The starting design is a 125-residue nanobody modelled against a largely helical site on the CSON013684 protein of Culicoides biting midges. All structures and outcomes here are computed predictions, and none has been measured. Residues are numbered sequentially along each chain, without an antibody numbering scheme.

Target: MLSHKIILLSIIYLSYHIDFSYQSKDKASLKVTNKIYSNLFVRRREEHKHLLQHLKTTDKYEKRYKLIELAFEKIINGLRDSKGTLEDVNYNPGLEFPDDQGITDALAFVLENTCLLSDLILHFPDISYRILKNVRDWKPLLNWCIKYTKQVDQVVDNISMKMLELSYQEINEEERSPEYFNPYLEANQKKQPNQDIRKINEKKPKKKIKKGPQLTGGRSEL

Starting design: QVQLQESGGGLVQAGGSLRLSCAASGRTSRIFIMGWFRKAPGKEREFVAAINLIDGSIYYADSVKGRFAFSRDNAKNTVYLQMNSLKPEDTAVYYCVAGLSILIRISDPDDYNYWGQGTQVTVSS

In the binder's CDR1, Arg27 and Arg30 form salt bridges with target Asp81, the backbone of Ser29 and Ile31 hydrogen-bonds to target Lys74, and Phe32 rests against target Lys74, Ile75, Phe109 and Asn113. Ile54 of CDR2 meets target Leu70 and Lys74. In CDR3, Ser101, Ile102 and Leu103 reach target Arg44, Leu116 and Glu47, respectively, while Leu100 and Tyr114 lie against target Asp105. Each variant is built on the best design so far, called the template, and compared with it.

## Variant 1: positions 113 and 114

With Asn113→Glu and Tyr114→Thr in the binder's CDR3, predicted binding falls sharply. In the template, Asn113 only grazes target Gln101 and Asp105, whereas Tyr114 packs against both and hydrogen-bonds to Asp105. The variant has no reliable pose. Threonine is probably too short to replace the tyrosine, and glutamate brings a negative charge near target Asp105, but the two effects cannot be separated. Neither swap is kept.

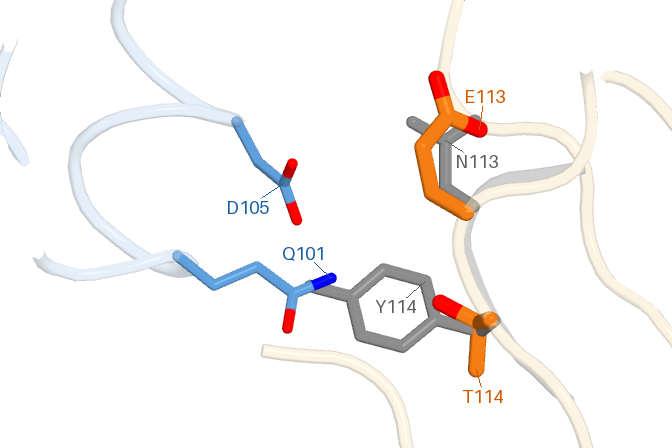
Tyr114→Thr and Asn113→Glu laid onto the template's pose near target Gln101 and Asp105, with old side chains in gray, new ones in orange and target residues in blue. In every panel, a dashed line is a polar contact in that particular model; the discussion ignores those that don't recur across predictions.

## Variant 2: positions 102 and 114

Combining Ile102→Thr and Tyr114→Phe in CDR3 probably makes a much worse binder. Ile102 normally contacts target Leu116, a nonpolar partner that the smaller, more polar threonine may suit less well. Phenylalanine lacks the hydroxyl that tyrosine can offer target Asp105. The model cannot place this variant with confidence, and the pair alone does not show which swap is responsible. Both are dropped.

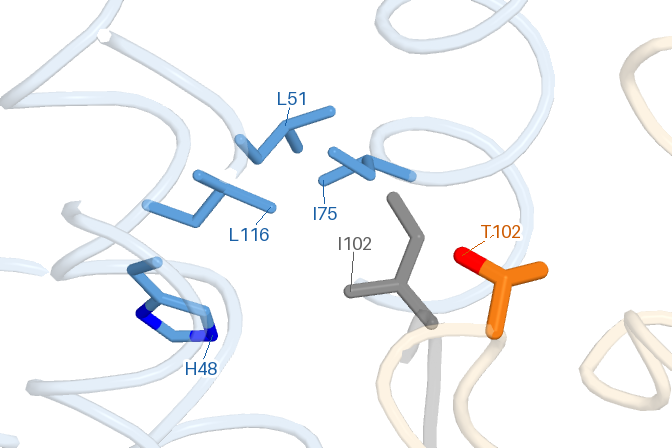
Ile102→Thr laid onto the template's pose, with target His48, Leu51, Ile75 and Leu116.

## Variant 3: position 114

After Tyr114→Phe alone, the binder likely binds far more loosely. The ring that lay against target Gln101 and Asp105 is retained, yet no dependable pose remains. Since only the hydroxyl is removed, its hydrogen bond to Asp105 appears to be important. This loss could also account for both earlier results, leaving the individual effects at binder positions 102 and 113 unknown. Tyr114 stays.

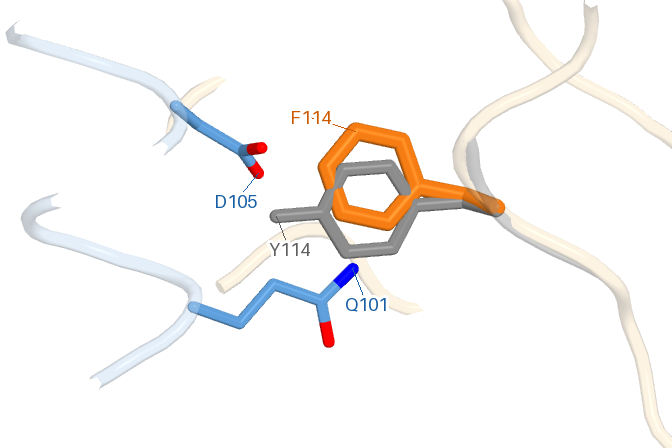
Tyr114→Phe laid onto the template's pose beside target Gln101 and Asp105.

## Variant 4: position 105

There is reason to expect that Arg105→Ser in CDR3 makes binding much weaker. The binder's arginine sits near target Arg43, so removing it might seem to relieve repulsion between positive charges. The serine variant nevertheless has no trustworthy pose. The contacts do not explain this, although a larger side chain may help support the loop. The swap is discarded.

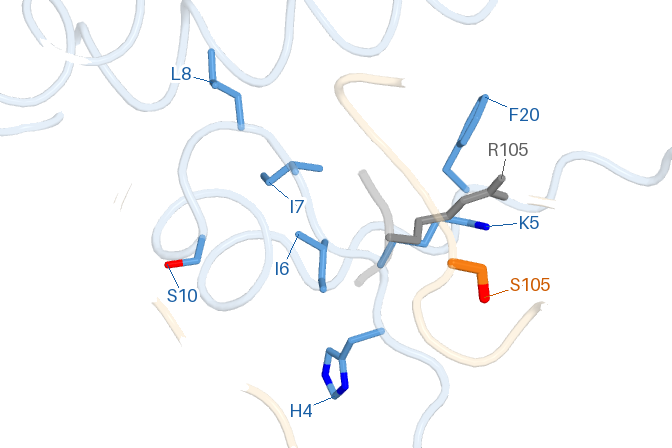
Arg105→Ser, shown with target His4 through Leu8, Ser10 and Phe20.

## Variant 5: position 107

Ser107→Arg in CDR3 amounts to a neutral change in predicted binding. The pose shifts, but neither side chain makes a lasting contact with the target, which plausibly explains why the added bulk and charge matter little. The template is unchanged.

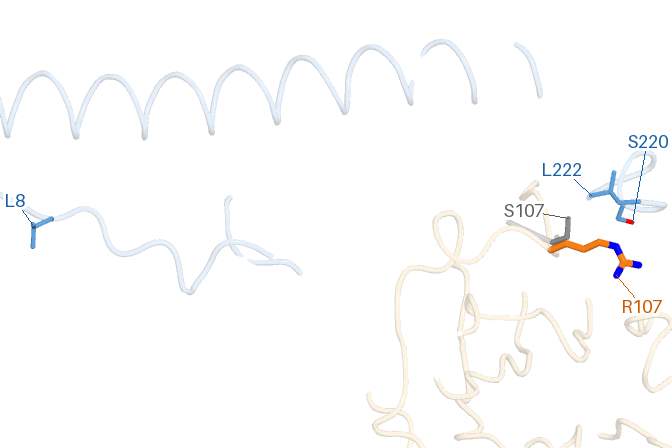
Ser107→Arg, shown with target Leu8, Ser220 and Leu222.

## Variant 6: position 100

With Leu100→Asn in the binder's CDR3, predicted binding drops steeply. Leucine packs against target Asp105, and with asparagine the model finds no convincing placement. Although the neighbour is charged, this position seems to need nonpolar bulk more than a potential hydrogen-bond donor. Leu100 is retained.

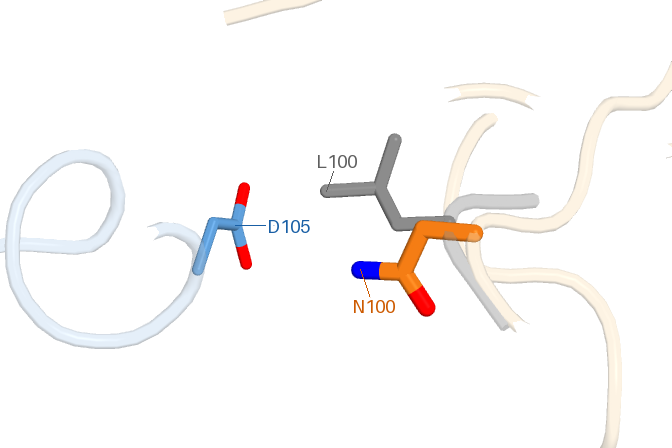
Leu100→Asn beside target Asp105.

## Variant 7: position 29

Ser29→Asp in CDR1 probably gives a far poorer binder. Serine hydrogen-bonds to target Asp81 and, through its backbone, to target Lys74. The variant yields no reliable pose. A likely reason is that aspartate replaces a hydrogen-bond donor with a negative charge facing Asp81. The swap is not kept.

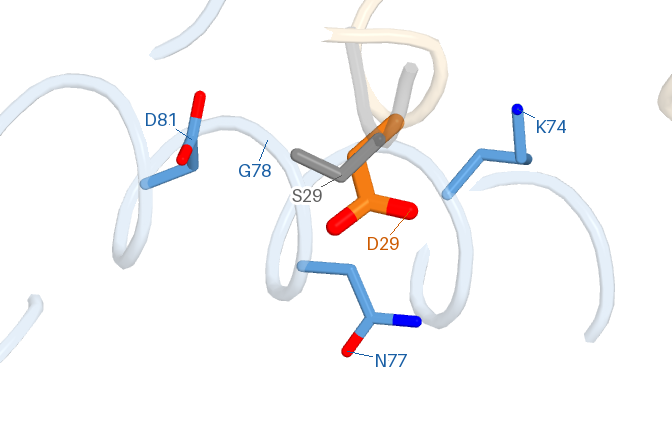
Ser29→Asp near target Lys74, Asn77, Gly78 and Asp81.

## Variant 8: positions 29 and 110

After Ser29→Arg in CDR1 and Asp110→Glu in CDR3, the binder likely holds the target much more loosely. The pose moves, and Arg29 merely brushes target Lys74 and Gly78, losing the serine's hydrogen bonds. Binder residue 110 has no consistent target contact before or after. This points toward position 29 without isolating it. Together with the aspartate result, it suggests that a small, uncharged hydroxyl fits here better than either charge. Neither swap is carried forward.

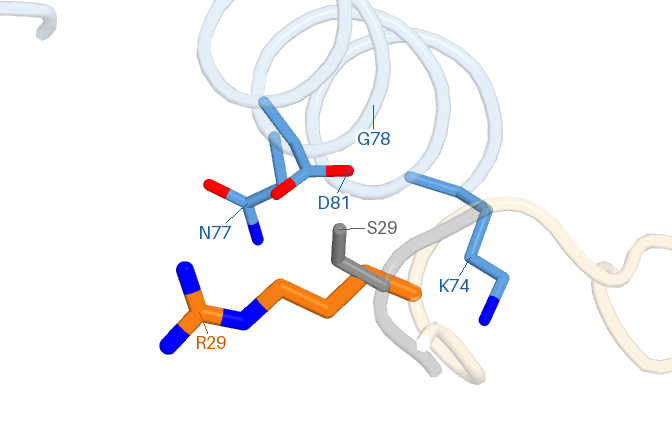
Ser29→Arg near target Lys74, Asn77, Gly78 and Asp81.

## Variant 9: position 30

There is reason to expect that Arg30→Leu in CDR1 strengthens binding. Arginine forms a salt bridge with target Asp81, hydrogen-bonds to Ser82 and Thr85, and contacts Ala106 and Phe109. In a shifted pose, leucine gives up the polar interactions and nestles against target Gly78, Asp105 and Phe109, while binder Arg27 gains packing against target Thr85. A compact hydrophobic group apparently suits the surface between the glycine and the aromatic ring well enough to outweigh the lost salt bridge. This variant becomes the template.

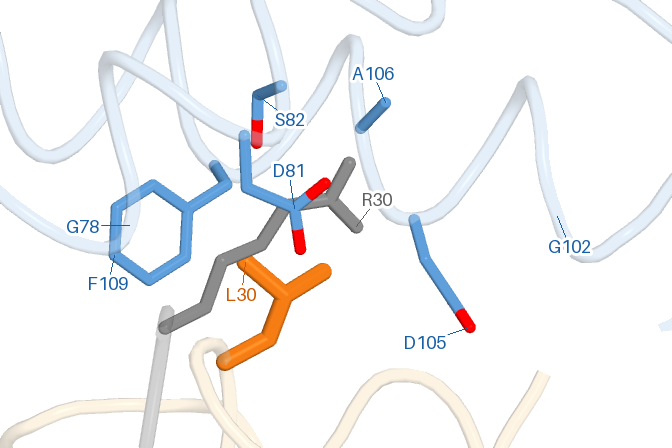
Arg30→Leu among target Gly78, Asp81, Ser82, Gly102, Asp105, Ala106 and Phe109.

## Variant 10: position 30

Leu30→Asn amounts to a large setback in predicted binding. Where leucine lay against target Gly78, Asp105 and Phe109, the similarly sized but polar asparagine leaves the model unable to settle on a pose. Both leucine and the long stem of arginine offer nonpolar surface to Phe109, and asparagine probably offers too little. Leu30 stays.

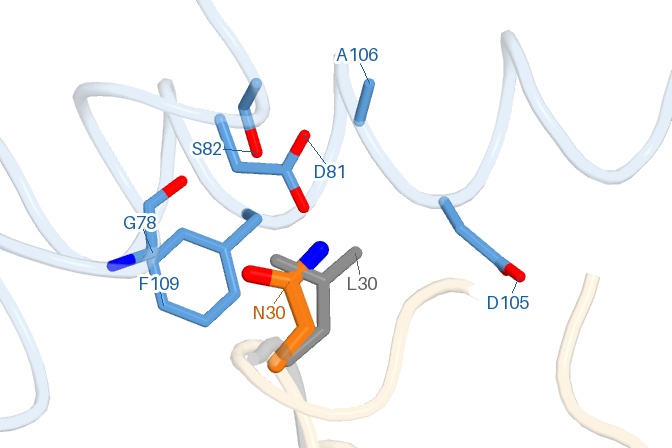
Leu30→Asn laid onto the template's pose, with target Gly78, Asp81, Ser82, Asp105, Ala106 and Phe109.

## Variant 11: position 105

With Arg105→His in the binder's CDR3, predicted binding is essentially level. In the current template, arginine only skims target Leu14, and after a shift in pose histidine lightly touches target Ile6, Arg43 and Glu47. That histidine is tolerated where serine was not suggests that size matters more than a full positive charge, though the templates differ and these faint contacts do not settle it. Arg105 remains.

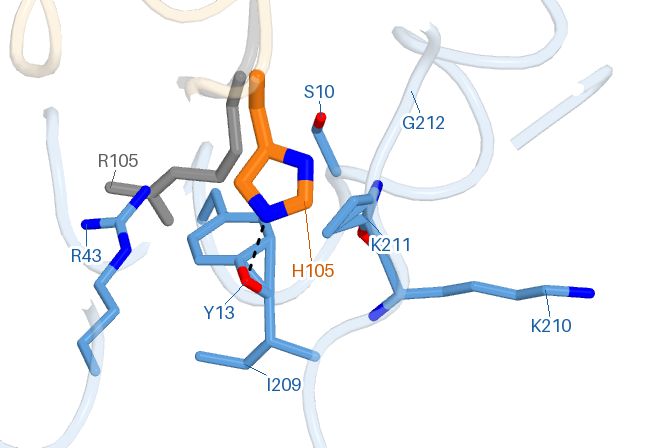
Arg105→His with the old binder laid onto the new pose, showing target Ser10, Tyr13, Arg43 and Ile209 through Gly212.

## Variant 12: position 103

Leu103→Met in CDR3 probably makes a better binder. Methionine preserves the contact with target Glu47 and also reaches target Leu51. As the pose adjusts, binder Ile102 comes to rest against Leu51 too. The longer, flexible side chain seems to let the loop cover more of this hydrophobic patch. The variant becomes the template.

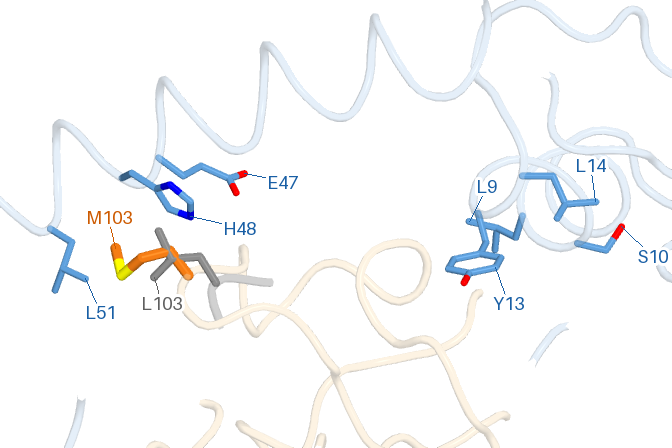
Leu103→Met with target Glu47, His48 and Leu51, along with Leu9, Ser10, Tyr13 and Leu14.

## Variant 13: position 32

After Phe32→Trp in CDR1, the binder likely binds much less tightly. Phenylalanine fits against target Lys74, Ile75 and Phe109. Tryptophan keeps Lys74 and Ile75 but loses Phe109 as the pose changes. The larger ring system may be too bulky to seat in the same space. Phe32 is retained.

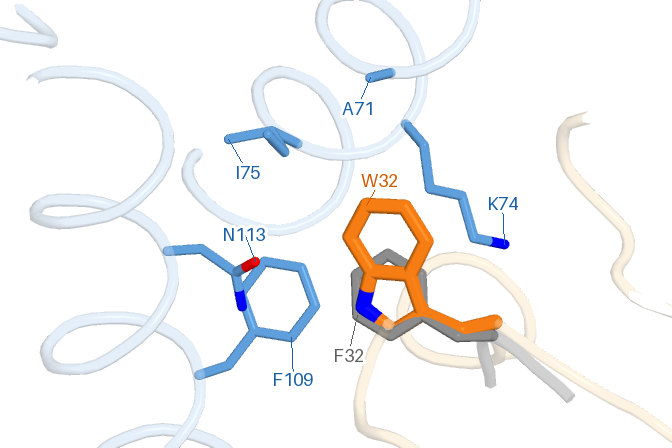
Phe32→Trp among target Ala71, Lys74, Ile75, Phe109 and Asn113.

## Variant 14: positions 33 and 54

There is reason to expect that Ile33→Tyr in CDR1 together with Ile54→Val in CDR2 makes binding stronger. Binder residue 33 has no persistent target contact in either form, and Val54 meets the same target residues as isoleucine did: Leu70, Ala71 and Lys74. The pose shifts, but the contacts do not explain the gain, and neither swap can be credited alone. Both are carried forward.

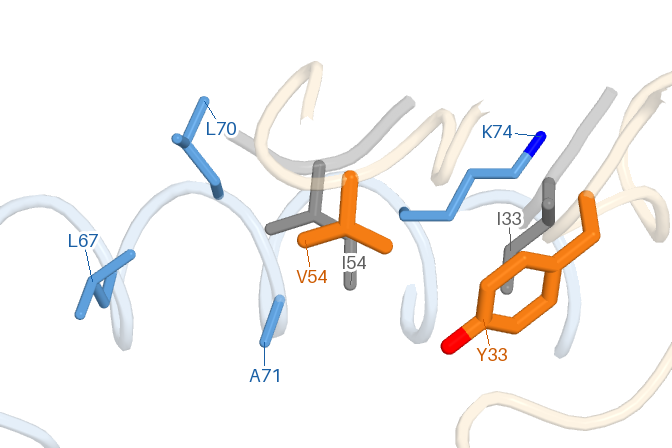
Ile54→Val and Ile33→Tyr, shown with target Leu67, Leu70, Ala71 and Lys74.

## The resulting design

The best design overall is variant 14, which carries Arg30→Leu, Ile33→Tyr, Ile54→Val and Leu103→Met. It is predicted to bind far better than the starting design, and its interface is modelled with confidence.

Final design: QVQLQESGGGLVQAGGSLRLSCAASGRTSLIFYMGWFRKAPGKEREFVAAINLVDGSIYYADSVKGRFAFSRDNAKNTVYLQMNSLKPEDTAVYYCVAGLSIMIRISDPDDYNYWGQGTQVTVSS

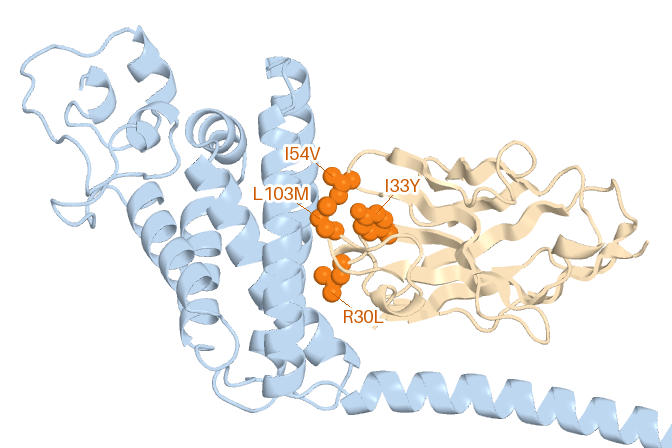
The whole final complex, with the target in pale blue, the binder in pale orange and side chains that differ from the start as orange spheres.

## What the predictions favor

The predictions favor well-fitted hydrophobic side chains flanked by specific hydrogen bonds. In the binder's CDR1, leucine at 30 and phenylalanine at 32 share target Phe109, and serine at 29 links to target Lys74 and Asp81. In CDR3, leucine at 100 and tyrosine at 114, with its hydroxyl, engage target Asp105, while methionine at 103 joins Ile102 on target Leu51. Valine at 54 is favored in combination with tyrosine at 33. The final model also has salt bridges from binder Arg27 to target Asp81 and from binder Asp111 to target Arg43, and a hydrogen bond from binder Ser101 to target Arg44, none of them probed by a swap.

On the binder, the predictions argue against short polar residues at 30 and 100, charge at 29, a larger ring at 32, loss of the hydroxyl at 114, and shrinking 105 to serine. They also suggest judging contacts by fit as well as charge, since giving up a salt bridge at 30 improves predicted binding, whereas removing an apparent repulsion at 105 does not.